# A nanobody against a thioredoxin domain-containing protein

The target, a thioredoxin domain-containing protein from Leptolyngbyaceae: MTHNRDYNFLFVPPSVRDHIQGVLNAAVVLVMYADYECFQSANMYRLIKAAQQQLRVSFRENDLCFIFRHFPQVQIHPHAQRAAEAAEAAATQSQFWQMHEMLDRFKFIPL

The starting nanobody: EVQLVESGGGVVQPGGSLRLSCVASRILDDLYLLAWYRQTPGNQRDWLATISGLGITLYADSVKGRFTVSRDNAKNTVYLQMNSLRPEDTALYYCRDPLRGYWGQGTLVTVSS

Co-folded model of the target and the binder:
């Protein structure tokens, strides 16, 4: 008997507050902890979008579930926390991914 | 720091229109985001719209199609054009620099018959 919660003991389980693209029963569930001021986060996001497109043209989009979670590095990135808050404000209005795209491409200027 | 000053609020009937202005105290560049929020008593401030320095806009579902945000960089001003106003649009409207955390003091919009 496979326990349906076994994977949840190994990491923070998905919840209704998560920002998800795809289906949770996909063969691969990829969780990205990211910072809008982190170039590595932006690079990884572009790779994920490329993978999603490749799967889509192969009619395999259900093989990958992508979950985005905020991880602002507040000690070194002065705008990262507020960027995450802006994305969450947009999420309450069904615009999370649209604001996410704006913030992912936006270059920040120091105060 | 940037100071943000909203104006243009008032009393209108349902179906009416208002245009709000947000004047910034210093020159805003291509990378500067300004946003509109509103707040009803006892509730959090709700995001409505954002405009980038390049003029790219994003709207909350609740106002999409009725509200339009625009900017005039020569005047350091962002506008919120509100059409087809409803009683539930009654709120205190704030301009914000969401990434740097600055808020204006707000302008009151009342939609009532």
């Amino acid at each position: 008997m496979t326990h349906n919660r076994d994977y949840n003991f190994l990491f923070v389980p998905p919840s209704v507050r998560d920002h998800i693209q795809g289906v949770l029963n996909a063969a691969v569930v990829l969780v990205m902890y990211a910072d809008y001021e982190c170039f590595q986060s932006a690079n990884m996001y572009r790779l994920i979008k490329a993978a999603q497109q490749q799967l889509r043209v192969s009619f395999r989009e259900n093989d990958l579930c992508f979950i985005f979670r905020h991880f602002p590095q507040v000690q070194i990135h002065p705008h990262a926390q507020r960027a995450a808050e802006a994305a969450e404000a947009a999420a309450t209005q069904s615009q999370f991914w649209q604001m996410h795209e704006m913030l992912d491409r936006f270059k920040f200027i120091p105060l | 720091e940037v100071q943000l000053v909203e104006s243009g609020g008032g009393v209108v009937q349902p179906g009416g229109s208002l245009r709000l202005s947000c004047v910034a105290s210093r020159i805003l560049d291509d990378l500067y985001l300004l946003a509109w929020y509103r707040q009803t008593p006892g509730n959090q401030r709700d995001w409505l719209a954002t405009i980038s320095g390049l003029g790219i806009t994003l709207y909350a579902d609740s106002v999409k199609g009725r509200f339009t945000v625009s900017r005039d960089n020569a005047k350091n001003t962002v506008y919120l054009q509100m059409n087809s106003l409803r009683p539930e649009d009654t709120a205190l409207y704030y301009c914000r620099d969401p990434l740097r955390g600055y808020w204006g003091q707000g302008t009151l919009v009342t939609v009532s018959s």

The site is a helical surface running from target His79 to Phe106, followed by a tail ending at Leu111. Numbering is sequential along each chain, with no antibody scheme. All structures and effects here come from computation, with nothing measured at the bench. Each variant is compared with its parent, the best design so far.

## CDR3 and CDR2 along the helices

The first mutation, R100W, replaces a CDR3 arginine that rests against target Leu111. The predicted effect is strongly negative, and no reliable pose emerges. A rigid indole may fit poorly where a flexible, polar chain sat.

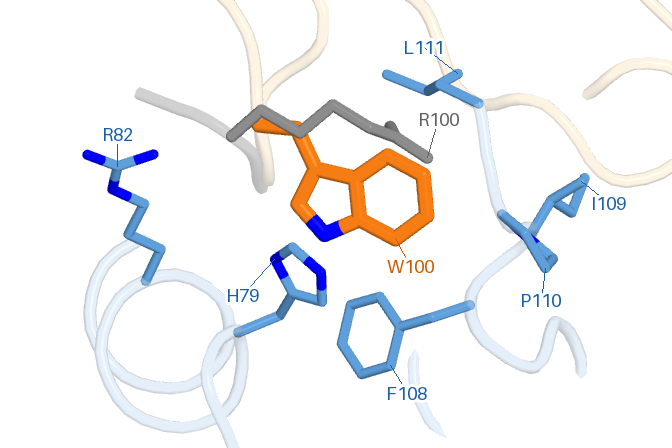
R100W near target His79, Arg82 and Leu111, with the old side chain gray, the new one orange and the target blue. Only one of the repeated predictions is pictured each time, with dashes for its possible hydrogen bonds; the description keeps to bonds found in a majority of the models.

Next come D29I, I56L and L58R. Binder Asp29 has no stable contact, Ile56 grazes target Met102, and Leu58 lies on target Gln98 and Met99. Their predicted effect is sharply negative, leaving the pose uncertain. A charge against methionine could be costly, but no mutation is isolated.

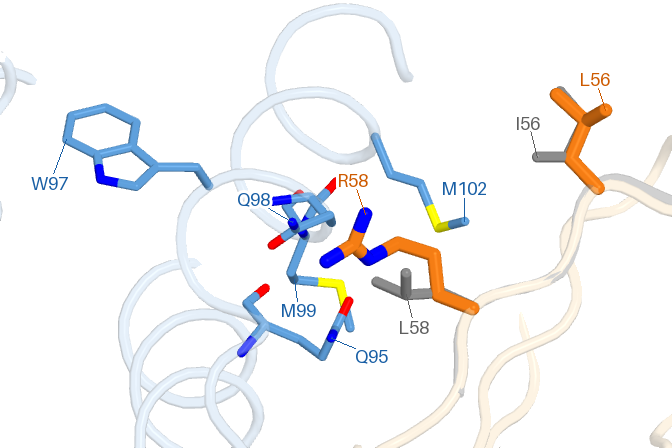
L58R and I56L, overlaid on the parent's pose, near target Gln98, Met99 and Met102.

L54R changes a CDR2 leucine with no lasting hold on the target. The predicted effect is positive, and this variant becomes the parent. Arg54 lies against target Phe106 and Ile109, probably because its long aliphatic stem reaches farther than leucine can.

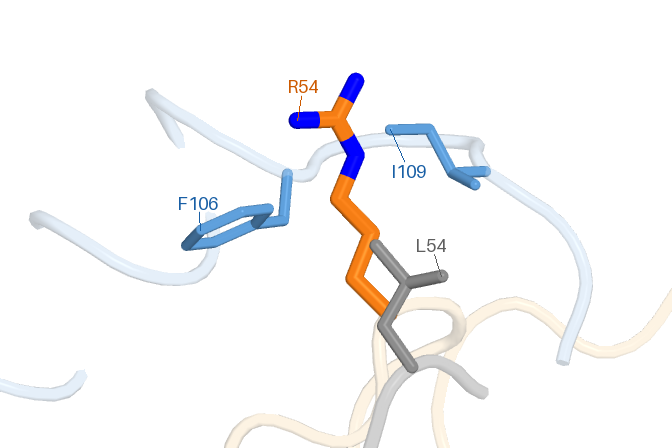
L54R beside target Phe106 and Ile109.

In CDR3, P98V and R100E replace a proline skimming target Arg82 and Ala86 and an arginine now skimming target His79 and Arg82. The pair has a positive predicted effect and is carried forward. Val98 stays peripheral, Glu100 hydrogen-bonds to target His79, and binder Leu99 switches its backbone hydrogen bond from His79 to Arg82. An acid plausibly suits the neighborhood of target Arg82, though valine may contribute.

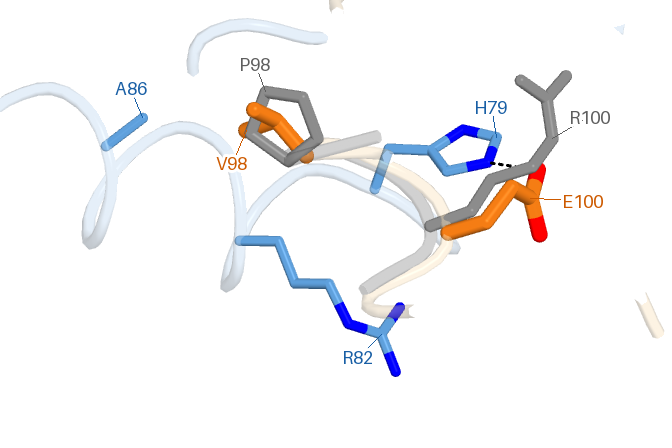
R100E and P98V with target His79, Arg82 and Ala86.

R54V and T57F alter CDR2, where Arg54 leans on target Phe106 and Thr57 brushes target Met102. Here the predicted effect is strongly negative. The binder shifts: Val54 meets target Met102, Phe57 forms a backbone hydrogen bond to target Gln95, and Asp30 pairs with target Arg105. Framework Trp47 leaves target Ala89, Ala90 and Gln93, a loss that may outweigh those gains.

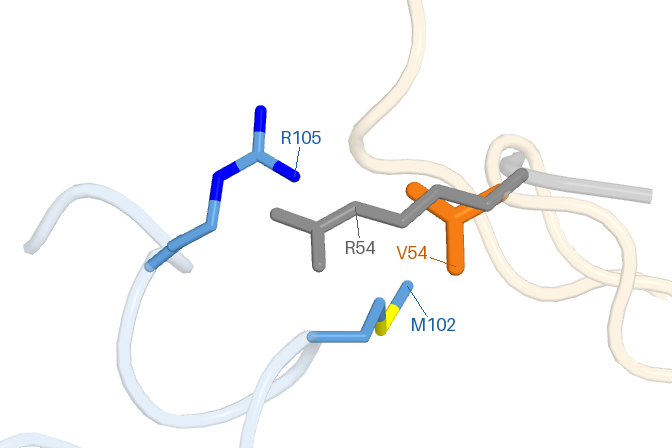
R54V near target Met102 and Arg105, with the parent overlaid on the variant's pose.

Another variant combines L33I, V98A and E100S. Binder Leu33 lightly touches target Met102 and Leu103, Val98 skims target Arg82 and Ala86, and Glu100 bonds to target His79. The result is a large negative predicted effect, without a dependable pose. Shortening both CDR3 side chains may weaken that edge, but the causes cannot be separated.

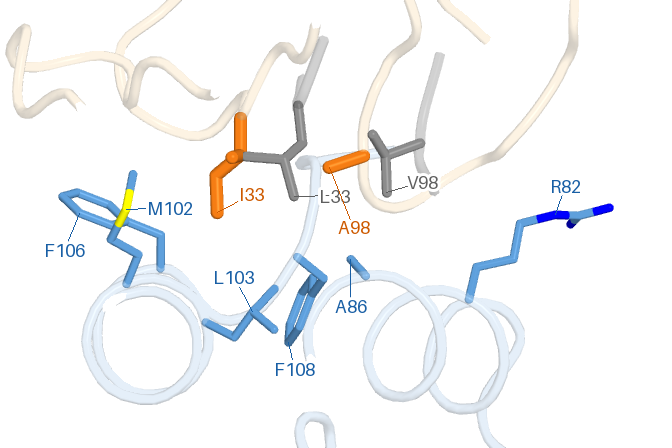
L33I and V98A near target Arg82, Ala86, Met102 and Leu103.

## CDR1, CDR2 and the target's tail

L31W, L34M and I56L arrive together. Binder Leu31 just reaches target Ile109, Leu34 has no steady contact, and Ile56 sits on target Met102 and Phe106. Their predicted effect is positive, making this the new parent.

Trp31 covers target Ile109 and Pro110, while Met34 stays out of the interface. Leu56 contacts target Met102 and Leu111, forming a backbone-to-backbone hydrogen bond with the latter. Binder Ser52 also touches Leu111 and bonds to its backbone. The two loops appear to clasp the nonpolar tail, though no mutation can take sole credit. I56L also appeared alongside D29I and L58R, a reminder that a group's outcome does not judge each member.

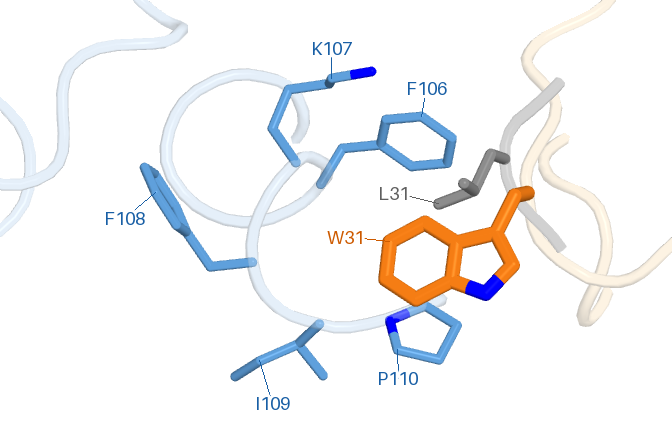
L31W beside the target stretch from Phe106 to Pro110.

D30F replaces a CDR1 aspartate at the fringe of target Phe106, Pro110 and Leu111. Its predicted effect is negative. Phe30 only grazes Leu111, and binder Leu33 and Leu56 lose target Met102. The ring seems to disturb nearby packing without finding a place of its own.

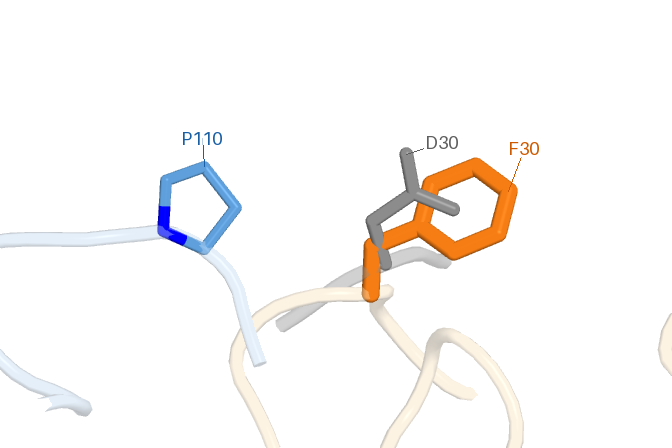
D30F near target Pro110.

D30T, T50E and R54L change that same aspartate, a threonine brushing target Met99 and Met102, and the arginine now resting on target Pro110 and Leu111. The predicted effect is heavily negative, and the complex has no trustworthy pose. Glu50 could be burying a charge beside the methionines, while Leu54 gives up arginine's reach.

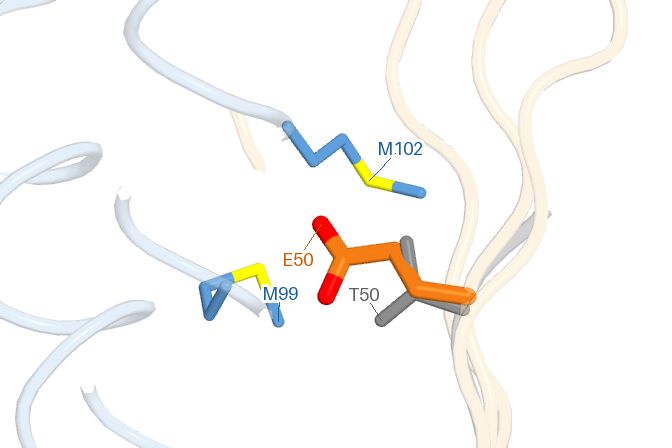
T50E beside target Met99 and Met102.

L56P and Y59L replace the leucine holding target Met102 and Leu111 and a tyrosine grazing target Gln95. For this pair the predicted effect is negative. Leu59 still grazes Gln95, but Pro56 keeps only a faint contact with Met102, and binder Ser52 releases Leu111. Proline lacks a backbone NH and constrains the loop, which could explain the lost bond to the tail.

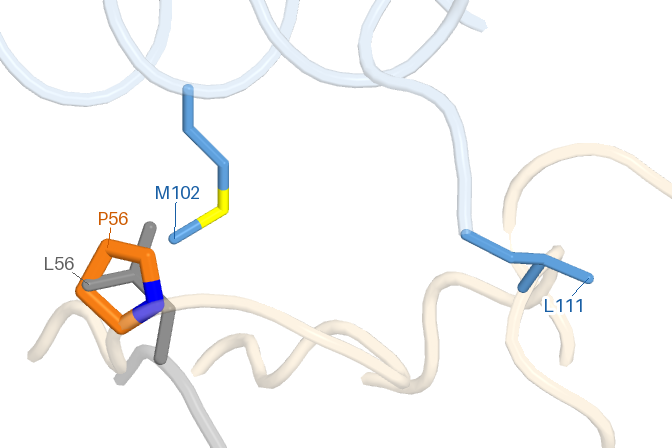
L56P with target Met102 and Leu111.

R54V now appears alone, replacing the side chain on target Pro110 and Leu111. It has a negative predicted effect. Val54 makes no stable contact, binder Ser52 loses Leu111, and binder Leu56 loses target Met102. As with leucine at this position, a shorter side chain apparently falls short of the tail.

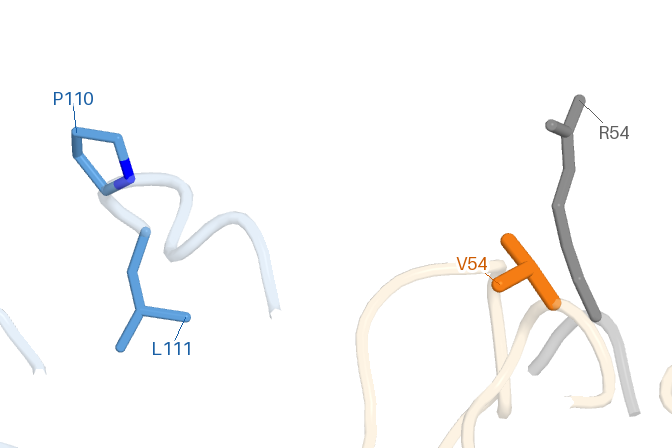
R54V near target Pro110 and Leu111.

## Across the tail and the helical face

W31G, L58G and E100S remove side chains that engage target Ile109 and Pro110, Gln98 and Met99, and His79, respectively. The combined predicted effect is negative. Both glycines make only glancing contact, and Ser100 forms a backbone hydrogen bond to target Arg82. Binder Trp47 trades target Ala89 and Ala90 for other contacts, and binder Gln44 bonds to target Thr92. These gains probably cannot replace the lost nonpolar packing.

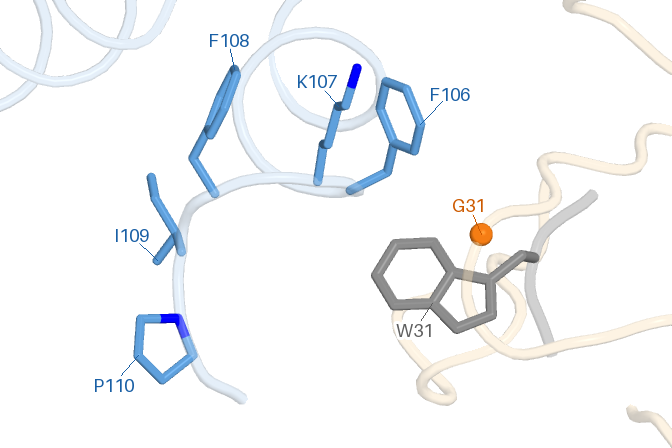
W31G beside target Phe106 through Pro110.

Y59W and L99E change the tyrosine near target Gln95 and the CDR3 leucine nestled against target His79, Ala83 and Phe106. A strongly negative predicted effect follows, with no settled pose. Glutamate in a largely nonpolar niche is the likelier cause, although it is not tested alone.

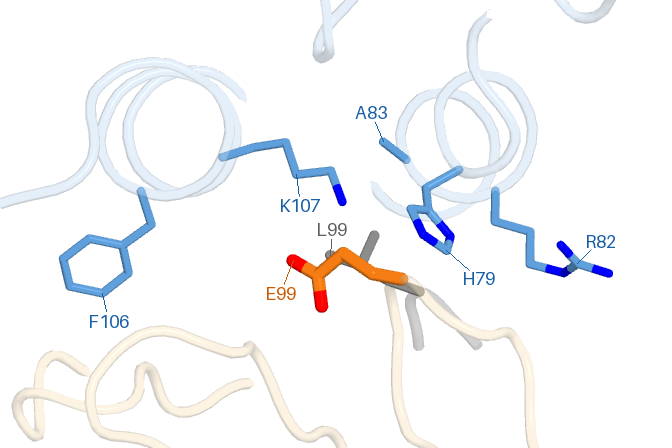
L99E among target His79, Arg82, Ala83 and Phe106.

D30R, W31F and E100R replace the aspartate bordering the target's tail, the tryptophan on target Ile109 and Pro110, and the glutamate bonded to target His79. The predicted effect comes out negative. Arg30 and Phe31 make no lasting contact, and Arg100 returns to target Leu111, which binder Ser52 releases. The smaller ring may not reach the tail, or Arg100 may compete for it.

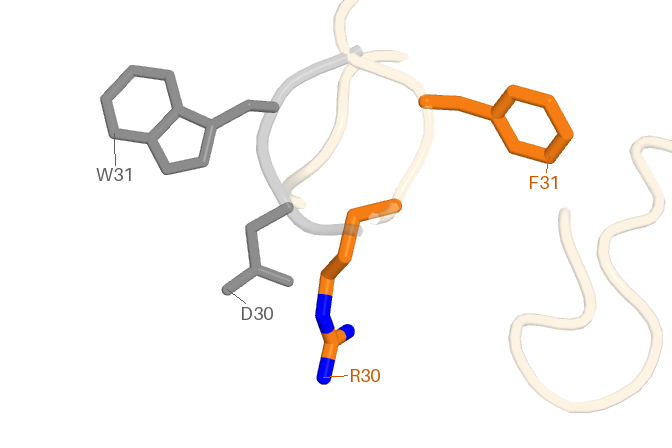
W31F and D30R, with the parent overlaid on the variant's pose and no target residue close enough to draw.

L56M and V98R alter the leucine on target Met102 and Leu111 and the valine near target Arg82 and Ala86. Together they have a strongly negative predicted effect, and the pose is unresolved. Binder Arg96 already lies close to target Arg82, so another positive charge may add repulsion.

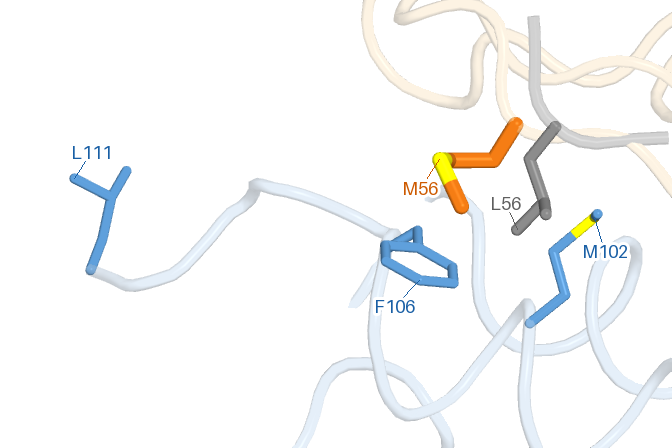
L56M near target Met102, Phe106 and Leu111.

S52N and L99W replace the serine bonded to target Leu111 and the leucine against target His79, Ala83 and Phe106. The predicted effect is severely negative. Asn52 moves to target Met102, Trp99 reaches target Tyr36, Leu103 and Arg105, and binder Trp31 loses target Ile109 and Pro110. The indole finds new partners, but the pair seems to cost the binder its clasp on the tail.

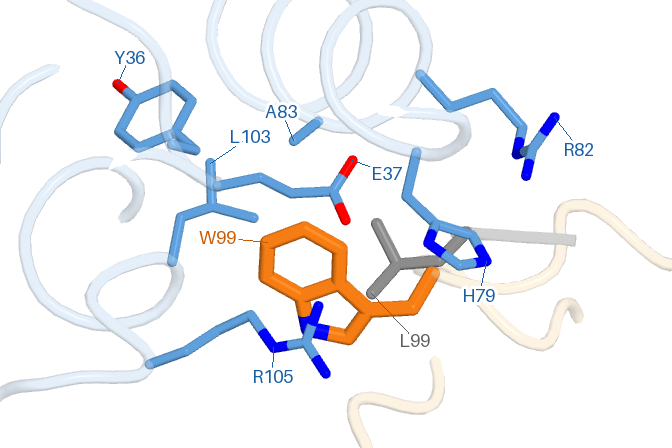
L99W among target Tyr36, His79, Ala83, Leu103 and Arg105.

## The whole interface

The best design carries L31W, L34M, L54R, I56L, P98V and R100E. It has a confidently modelled interface and is predicted to be far better than the start.

Its sequence: EVQLVESGGGVVQPGGSLRLSCVASRILDDWYLMAWYRQTPGNQRDWLATISGRGLTLYADSVKGRFTVSRDNAKNTVYLQMNSLRPEDTALYYCRDVLEGYWGQGTLVTVSS

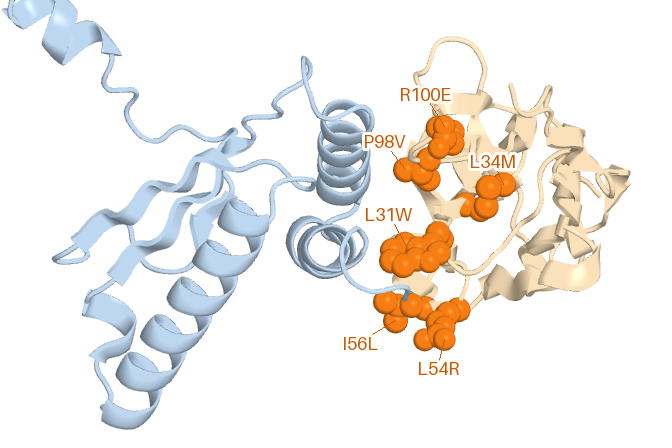
The final complex, with the target pale blue, the binder pale orange and the mutated side chains as orange spheres.

On the helices, the predictions favor nonpolar cover: binder Trp47 over target Ala89, Ala90 and Met99, Leu58 on Met99, Leu33 on Met102 and Phe106, and Leu99 against Ala83 and Phe106. Polar residues suit the rim, where binder Asp61, Ser62 and Glu100 bond to target Gln95, Gln93 and His79, respectively.

For the target's tail, they favor a broad aromatic at binder position 31, a small hydroxyl at 52, a long arginine at 54, and a leucine with an available backbone at 56.

They disfavor phenylalanine at binder position 30, valine at 54 and tryptophan at 100. Less directly, the combined mutations warn against charges at binder positions 50, 58 and 99, extra positive charge near target Arg82, and new contacts that come at the expense of Trp47's seat or the hold on the tail.